The target is the translesion error-prone DNA polymerase V autoproteolytic subunit.

Target sequence: MDGEDFFGAAYKGSKQFTQQQVKTANATGFGAAADDYAERGIDLNEQLIKNKPATFFFKMKGDAMQQAGIFDGDILIVDRSLKLVNGKIIVAVLNGELLVRRFHKNFSSAFLIPENTRYKPVNLAEFSDFKVWGVVVHSIRSFEKLI

Starting nanobody, numbered sequentially along its chain: EVQLVESGGGLVQPGGSLRLSCAASGRDISDWPVAWYRQAPGKGRELVAGIDTGGSTEYADSVKGRFTISRDNAKNTLYLQMNSLRPEDTAVYYCVAEDLNDYFGARIRGKPKLYWGQGTLVTVSS

All structures and effects on binding described here are computed rather than measured.

The first variant, N101Y in CDR3, ranks far worse than the starting design, which remains the reference. Binder N101 only grazes target K83 and L84, and with tyrosine in its place the complex cannot be modelled reliably. There may be too little room beside this target loop for an aromatic ring.

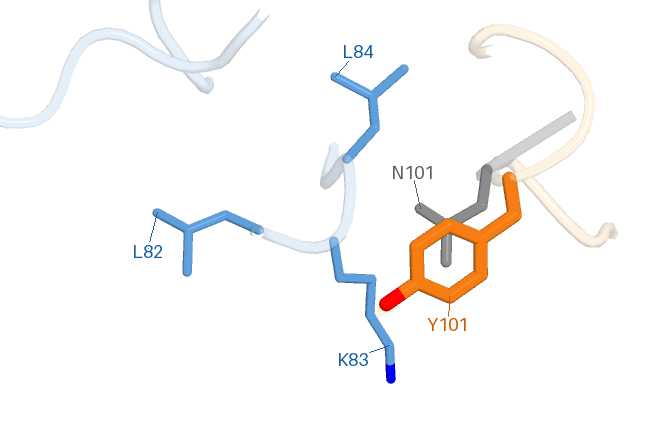
N101Y beside target L82, K83 and L84, with the old side chain in gray, the new one in orange and target residues in blue. These views use one predicted model apiece and draw its polar contacts as dashes; only those that persist from model to model count as bonds in the text.

E58D+E98D, in CDR2 and CDR3, is predicted to destabilize the complex. In the reference, binder E58 hydrogen-bonds to target S108 and the backbone of F107, while binder E98 forms a salt bridge with target K105. The variant has no dependable binding geometry. Aspartate keeps the charge but is shorter, so lost reach at either position is a plausible cause.

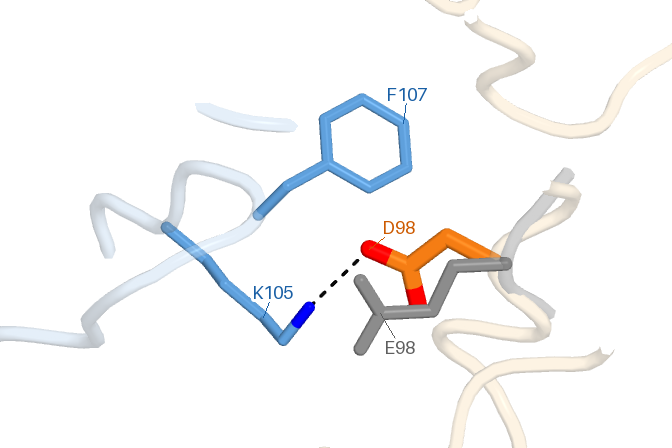
E98D with target K105 and F107.

A35V+R107S, in CDR1 and CDR3, also comes out behind in the prediction. Binder A35 rests against target F107, whereas binder R107 only skims target S128, D129 and F130. The variant's placement is uncertain. A branched valine might crowd the target's ring, but its effect cannot be separated from the loss of arginine.

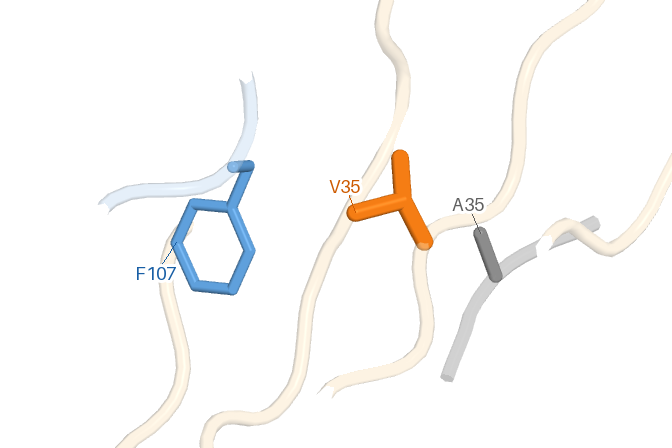
A35V with target F107.

With D31T+P33L, both in CDR1, the nanobody is expected to be a much stronger binder, and this variant becomes the reference. Binder T31 stays against target K83, although it gives up the aspartate's salt bridge. Where proline hardly reached target K105 and F107, L33 lies against K105, N106 and F107. Binder L47 also meets target F107, while binder Y103 loses contact with target L84. Better nonpolar coverage by leucine probably explains the gain, though neither replacement is tested alone.

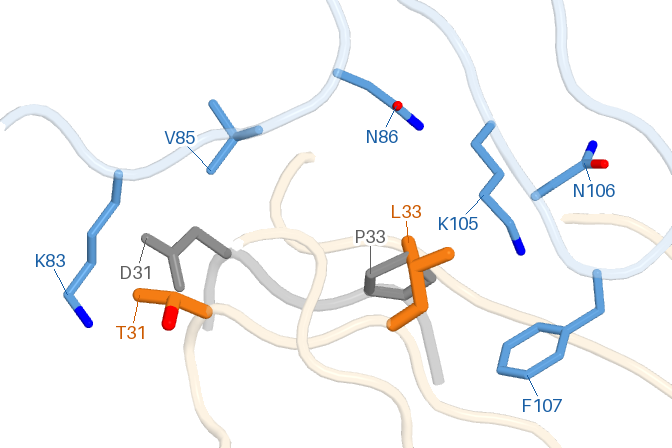
D31T+P33L with target K83, V85, N86, K105, N106 and F107.

The CDR3 pair A106V+I108L is predicted to be harmless but brings no advantage, and it is not carried forward. Binder position 106 remains at the fringe, near target K131. Binder I108 contacts target L124, D129 and F130, whereas leucine only brushes S128 and F130. This suggests that close packing at position 108 contributes little.

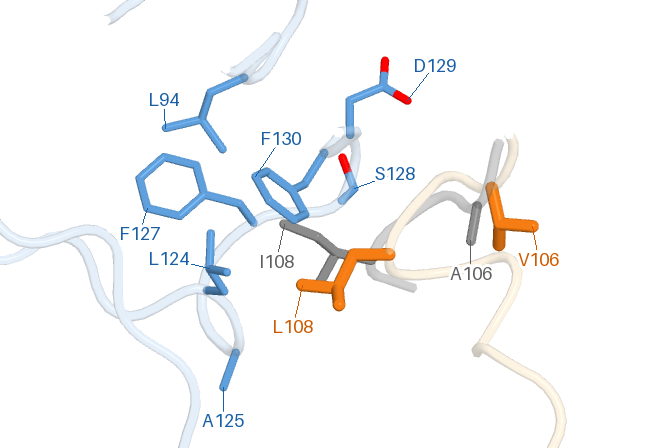
A106V+I108L with target residues including L124, S128, D129 and F130.

L100D+A106S, also in CDR3, is predicted to be very harmful. Binder L100 sits against target L84, F103 and K105, while binder A106 is peripheral, near target F130 and K131. No trustworthy arrangement emerges for the variant. The likelier cause is the cost of burying a carboxylate in a largely nonpolar site, although the serine may contribute.

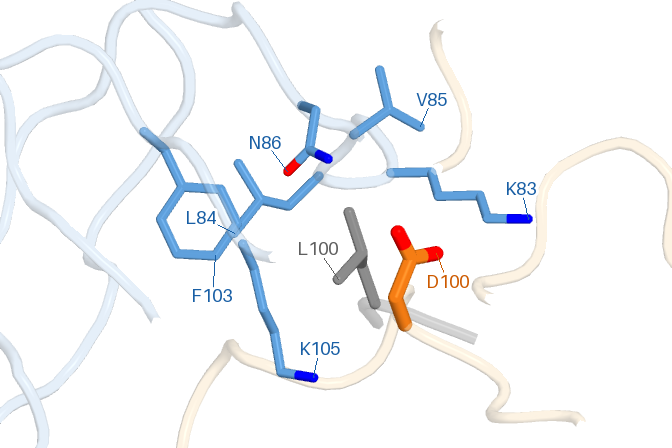
L100D with target residues including L84, F103 and K105.

The CDR2 replacement T53Y ranks better and is kept in the reference. Threonine scarcely reaches target V85, whereas tyrosine settles against it, and neighbouring binder D52 gains packing contact with target N86. The broad ring presumably covers hydrophobic surface on the valine that the smaller side chain leaves exposed.

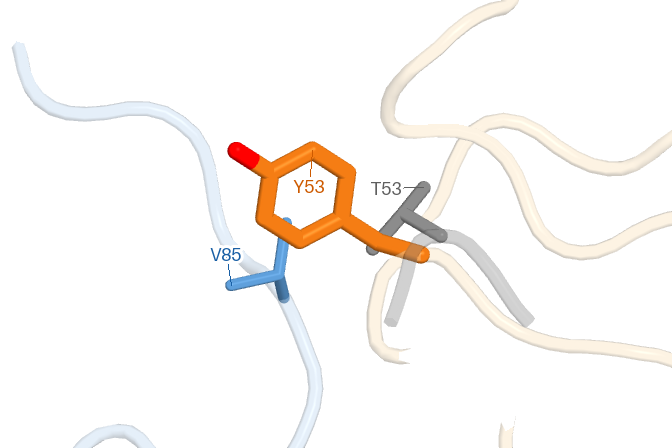
T53Y with target V85.

F104M, in CDR3, leaves the ranking essentially unchanged, so phenylalanine is retained. The ring contacts target L84, V132, W133 and G134; methionine keeps L84 and V132 and exchanges the others for R80 and V135. Binder G105 gains a backbone hydrogen bond with target V132, while binder T31 and Y103 lose their packing against target K83 and V132, respectively. A long, flexible nonpolar chain appears able to stand in for the ring.

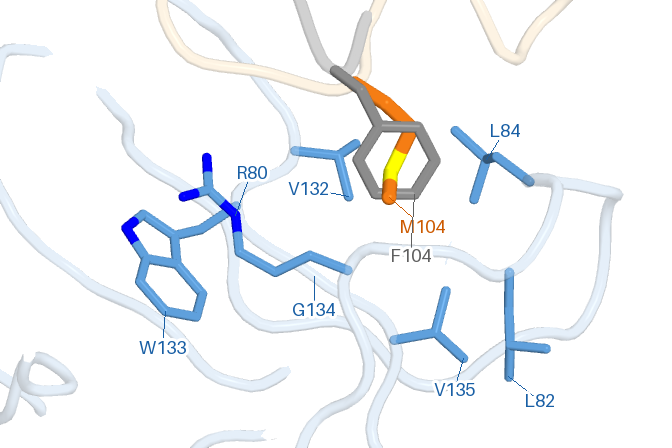
F104M with target R80, L84 and V132 through V135.

A weaker binder is expected from E58D+G105W, in CDR2 and CDR3. Binder D58 still touches target N106 but lacks the glutamate's hydrogen bonds to target F107 and S108, and neither it nor binder L47 rests against F107. Tryptophan, like glycine before it, makes only marginal contact with target K131. The shortened acid again seems to lack reach, though the tryptophan may carry its own cost.

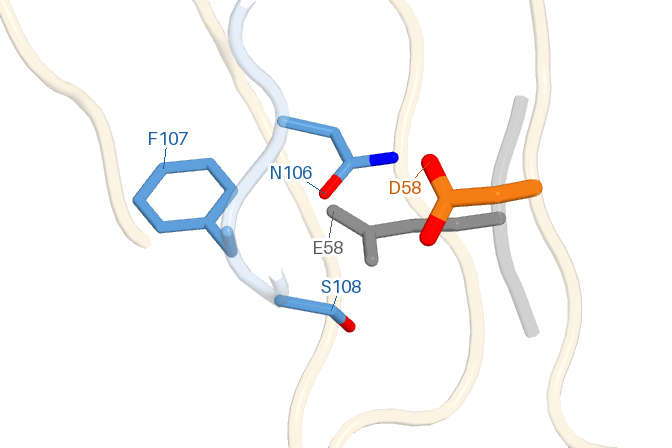
E58D with target N106, F107 and S108.

Y103R, in CDR3, falls far behind the reference in the prediction. The tyrosine lies among target L84, F103, K105, F130 and V132, and its backbone hydrogen-bonds to that of V132. Arginine holds no consistent contact, and although binder N101 gains target L84, binder T31, Y37 and F104 lose target K83, F107 and W133, respectively. A positive charge probably suits neither the hydrophobic surface nor the nearby lysine.

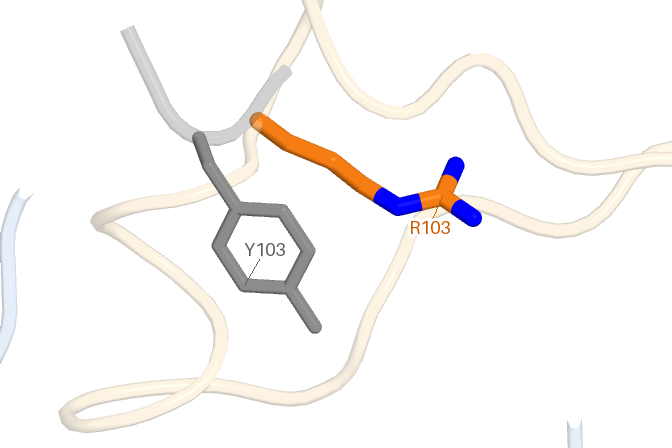
Y103R, with the old binder laid onto the new pose and no target residue close enough to be drawn.

The CDR3 replacements L100V+G105W are predicted to destabilize the complex greatly. Valine retains target L84 and F103 but loses the leucine's contact with K105, and tryptophan finds no lasting partner. Binder N101 gains target L84, while binder E58 loses its packing against target F107. Valine may underfill the site, or the loop may need glycine's flexibility; both variants containing G105W rank worse, but neither isolates it.

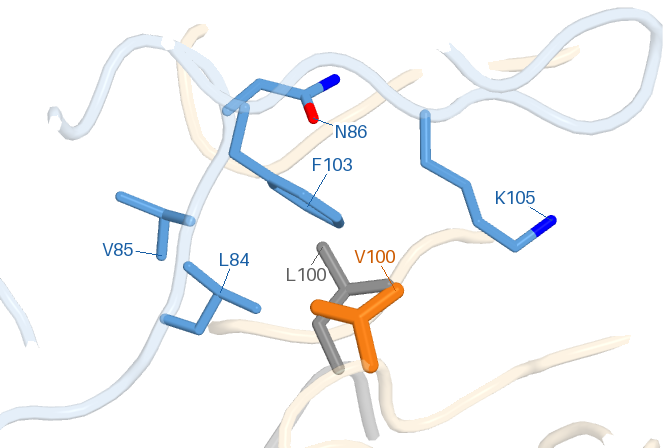
L100V with target L84, V85, N86, F103 and K105.

F104L alone is predicted to be harmful. Of the ring's contacts with target L84, V132, W133 and G134, leucine preserves only V132, and binder Y103 loses its packing against that residue. Since methionine is tolerated, this CDR3 position seems to need reach across the surface more than aromaticity.

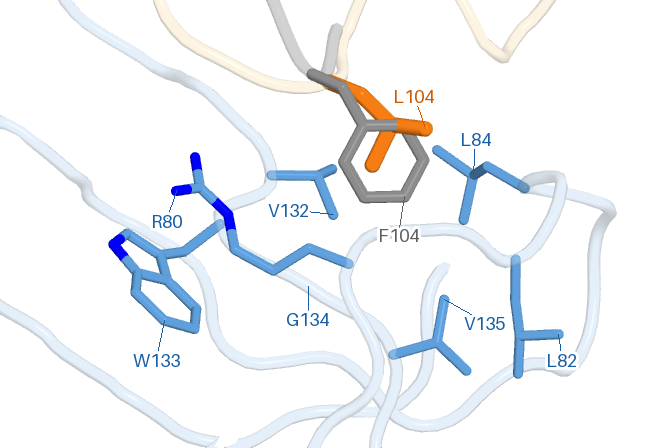
F104L with target residues including L84, V132, W133 and G134.

V34L+R109L, in CDR1 and CDR3, comes out ahead in the prediction and becomes the reference. Binder R109 had no persistent partner, whereas L109 lies against target L124 and F130. Binder position 34 only grazes target F107 with either side chain. The new hydrophobic contact is the likelier source of the gain, though it is not isolated. The improvement comes despite binder V96, Y103 and F104 losing target F107, F103 and L84, respectively.

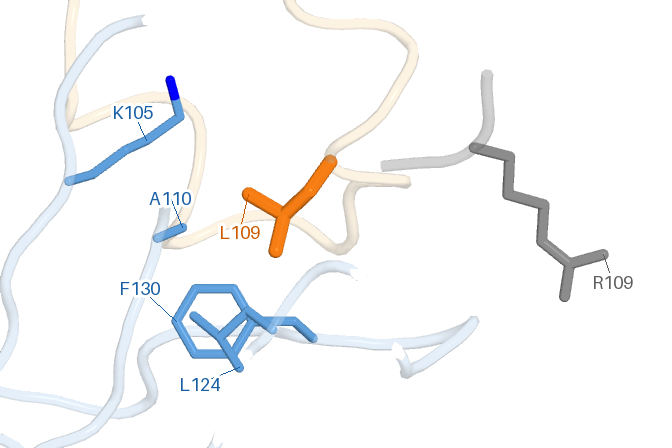
R109L with target K105, A110, L124 and F130, the old binder laid onto the new pose.

Applied to this updated reference, F104L again ranks worse. Phenylalanine here spans target V132 and W133, while leucine reaches only V132. A new backbone hydrogen bond between binder G105 and target V132 apparently does not make up for the reduced coverage.

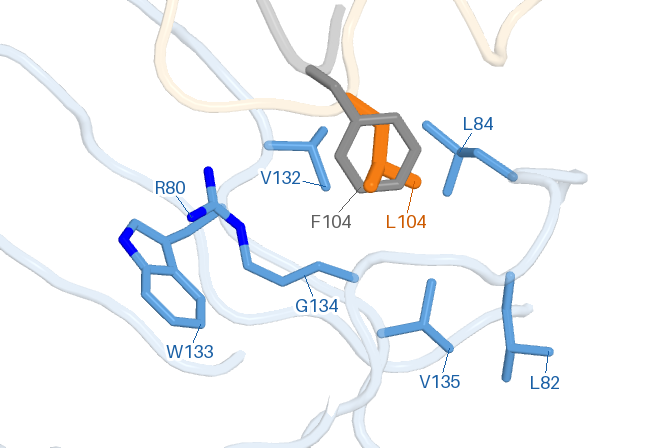
F104L in the updated reference, with target residues including V132 and W133.

E58Y+F104L, in CDR2 and CDR3, is expected to give a much weaker binder. In the reference, binder E58 engages target N106, F107 and S108, and binder F104 covers target V132 and W133; the variant cannot be placed with confidence. The penalty exceeds that of F104L alone, suggesting that bulky tyrosine adds harm, perhaps because it cannot reproduce the glutamate's hydrogen bonds.

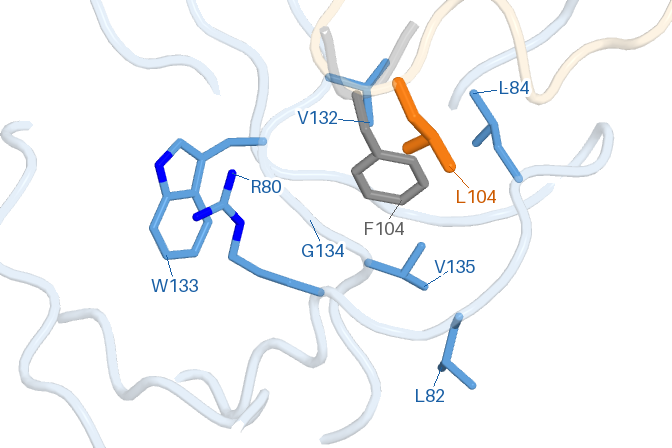
F104L within E58Y+F104L, with target residues including V132 and W133.

The best design overall carries D31T+P33L+V34L+T53Y+R109L. It ranks far better than the starting nanobody, and its interface is predicted with confidence.

Final sequence: EVQLVESGGGLVQPGGSLRLSCAASGRDISTWLLAWYRQAPGKGRELVAGIDYGGSTEYADSVKGRFTISRDNAKNTLYLQMNSLRPEDTAVYYCVAEDLNDYFGARILGKPKLYWGQGTLVTVSS

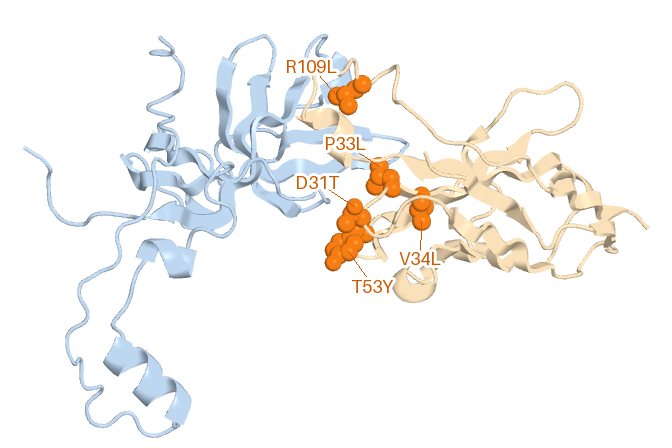
The whole final complex, with the target in pale blue, the binder in pale orange and side chains that differ from the start as orange spheres.

The predictions favor a binder that covers this target's nonpolar patches while keeping well-placed polar anchors. Target F107 is surrounded by binder L33, A35, Y37 and L47, with position 35 probably best left small. An aromatic ring at binder position 53 suits target V85. In CDR3, the favored residues are L100 against target L84, F103 and K105; Y103 against target K105 and F130, with a backbone bond to V132; phenylalanine or methionine at 104, over target V132; and probably leucine at 109, against target L124 and F130. Glutamates at binder positions 58 and 98 supply the hydrogen bonds to target F107 and S108 and the salt bridge to target K105. The predictions disfavor tyrosine at binder position 101, arginine at 103 and leucine at 104. On the less direct evidence of paired replacements, they also argue against shortening the glutamates, placing tyrosine at 58, shrinking or charging position 100, and introducing tryptophan at 105.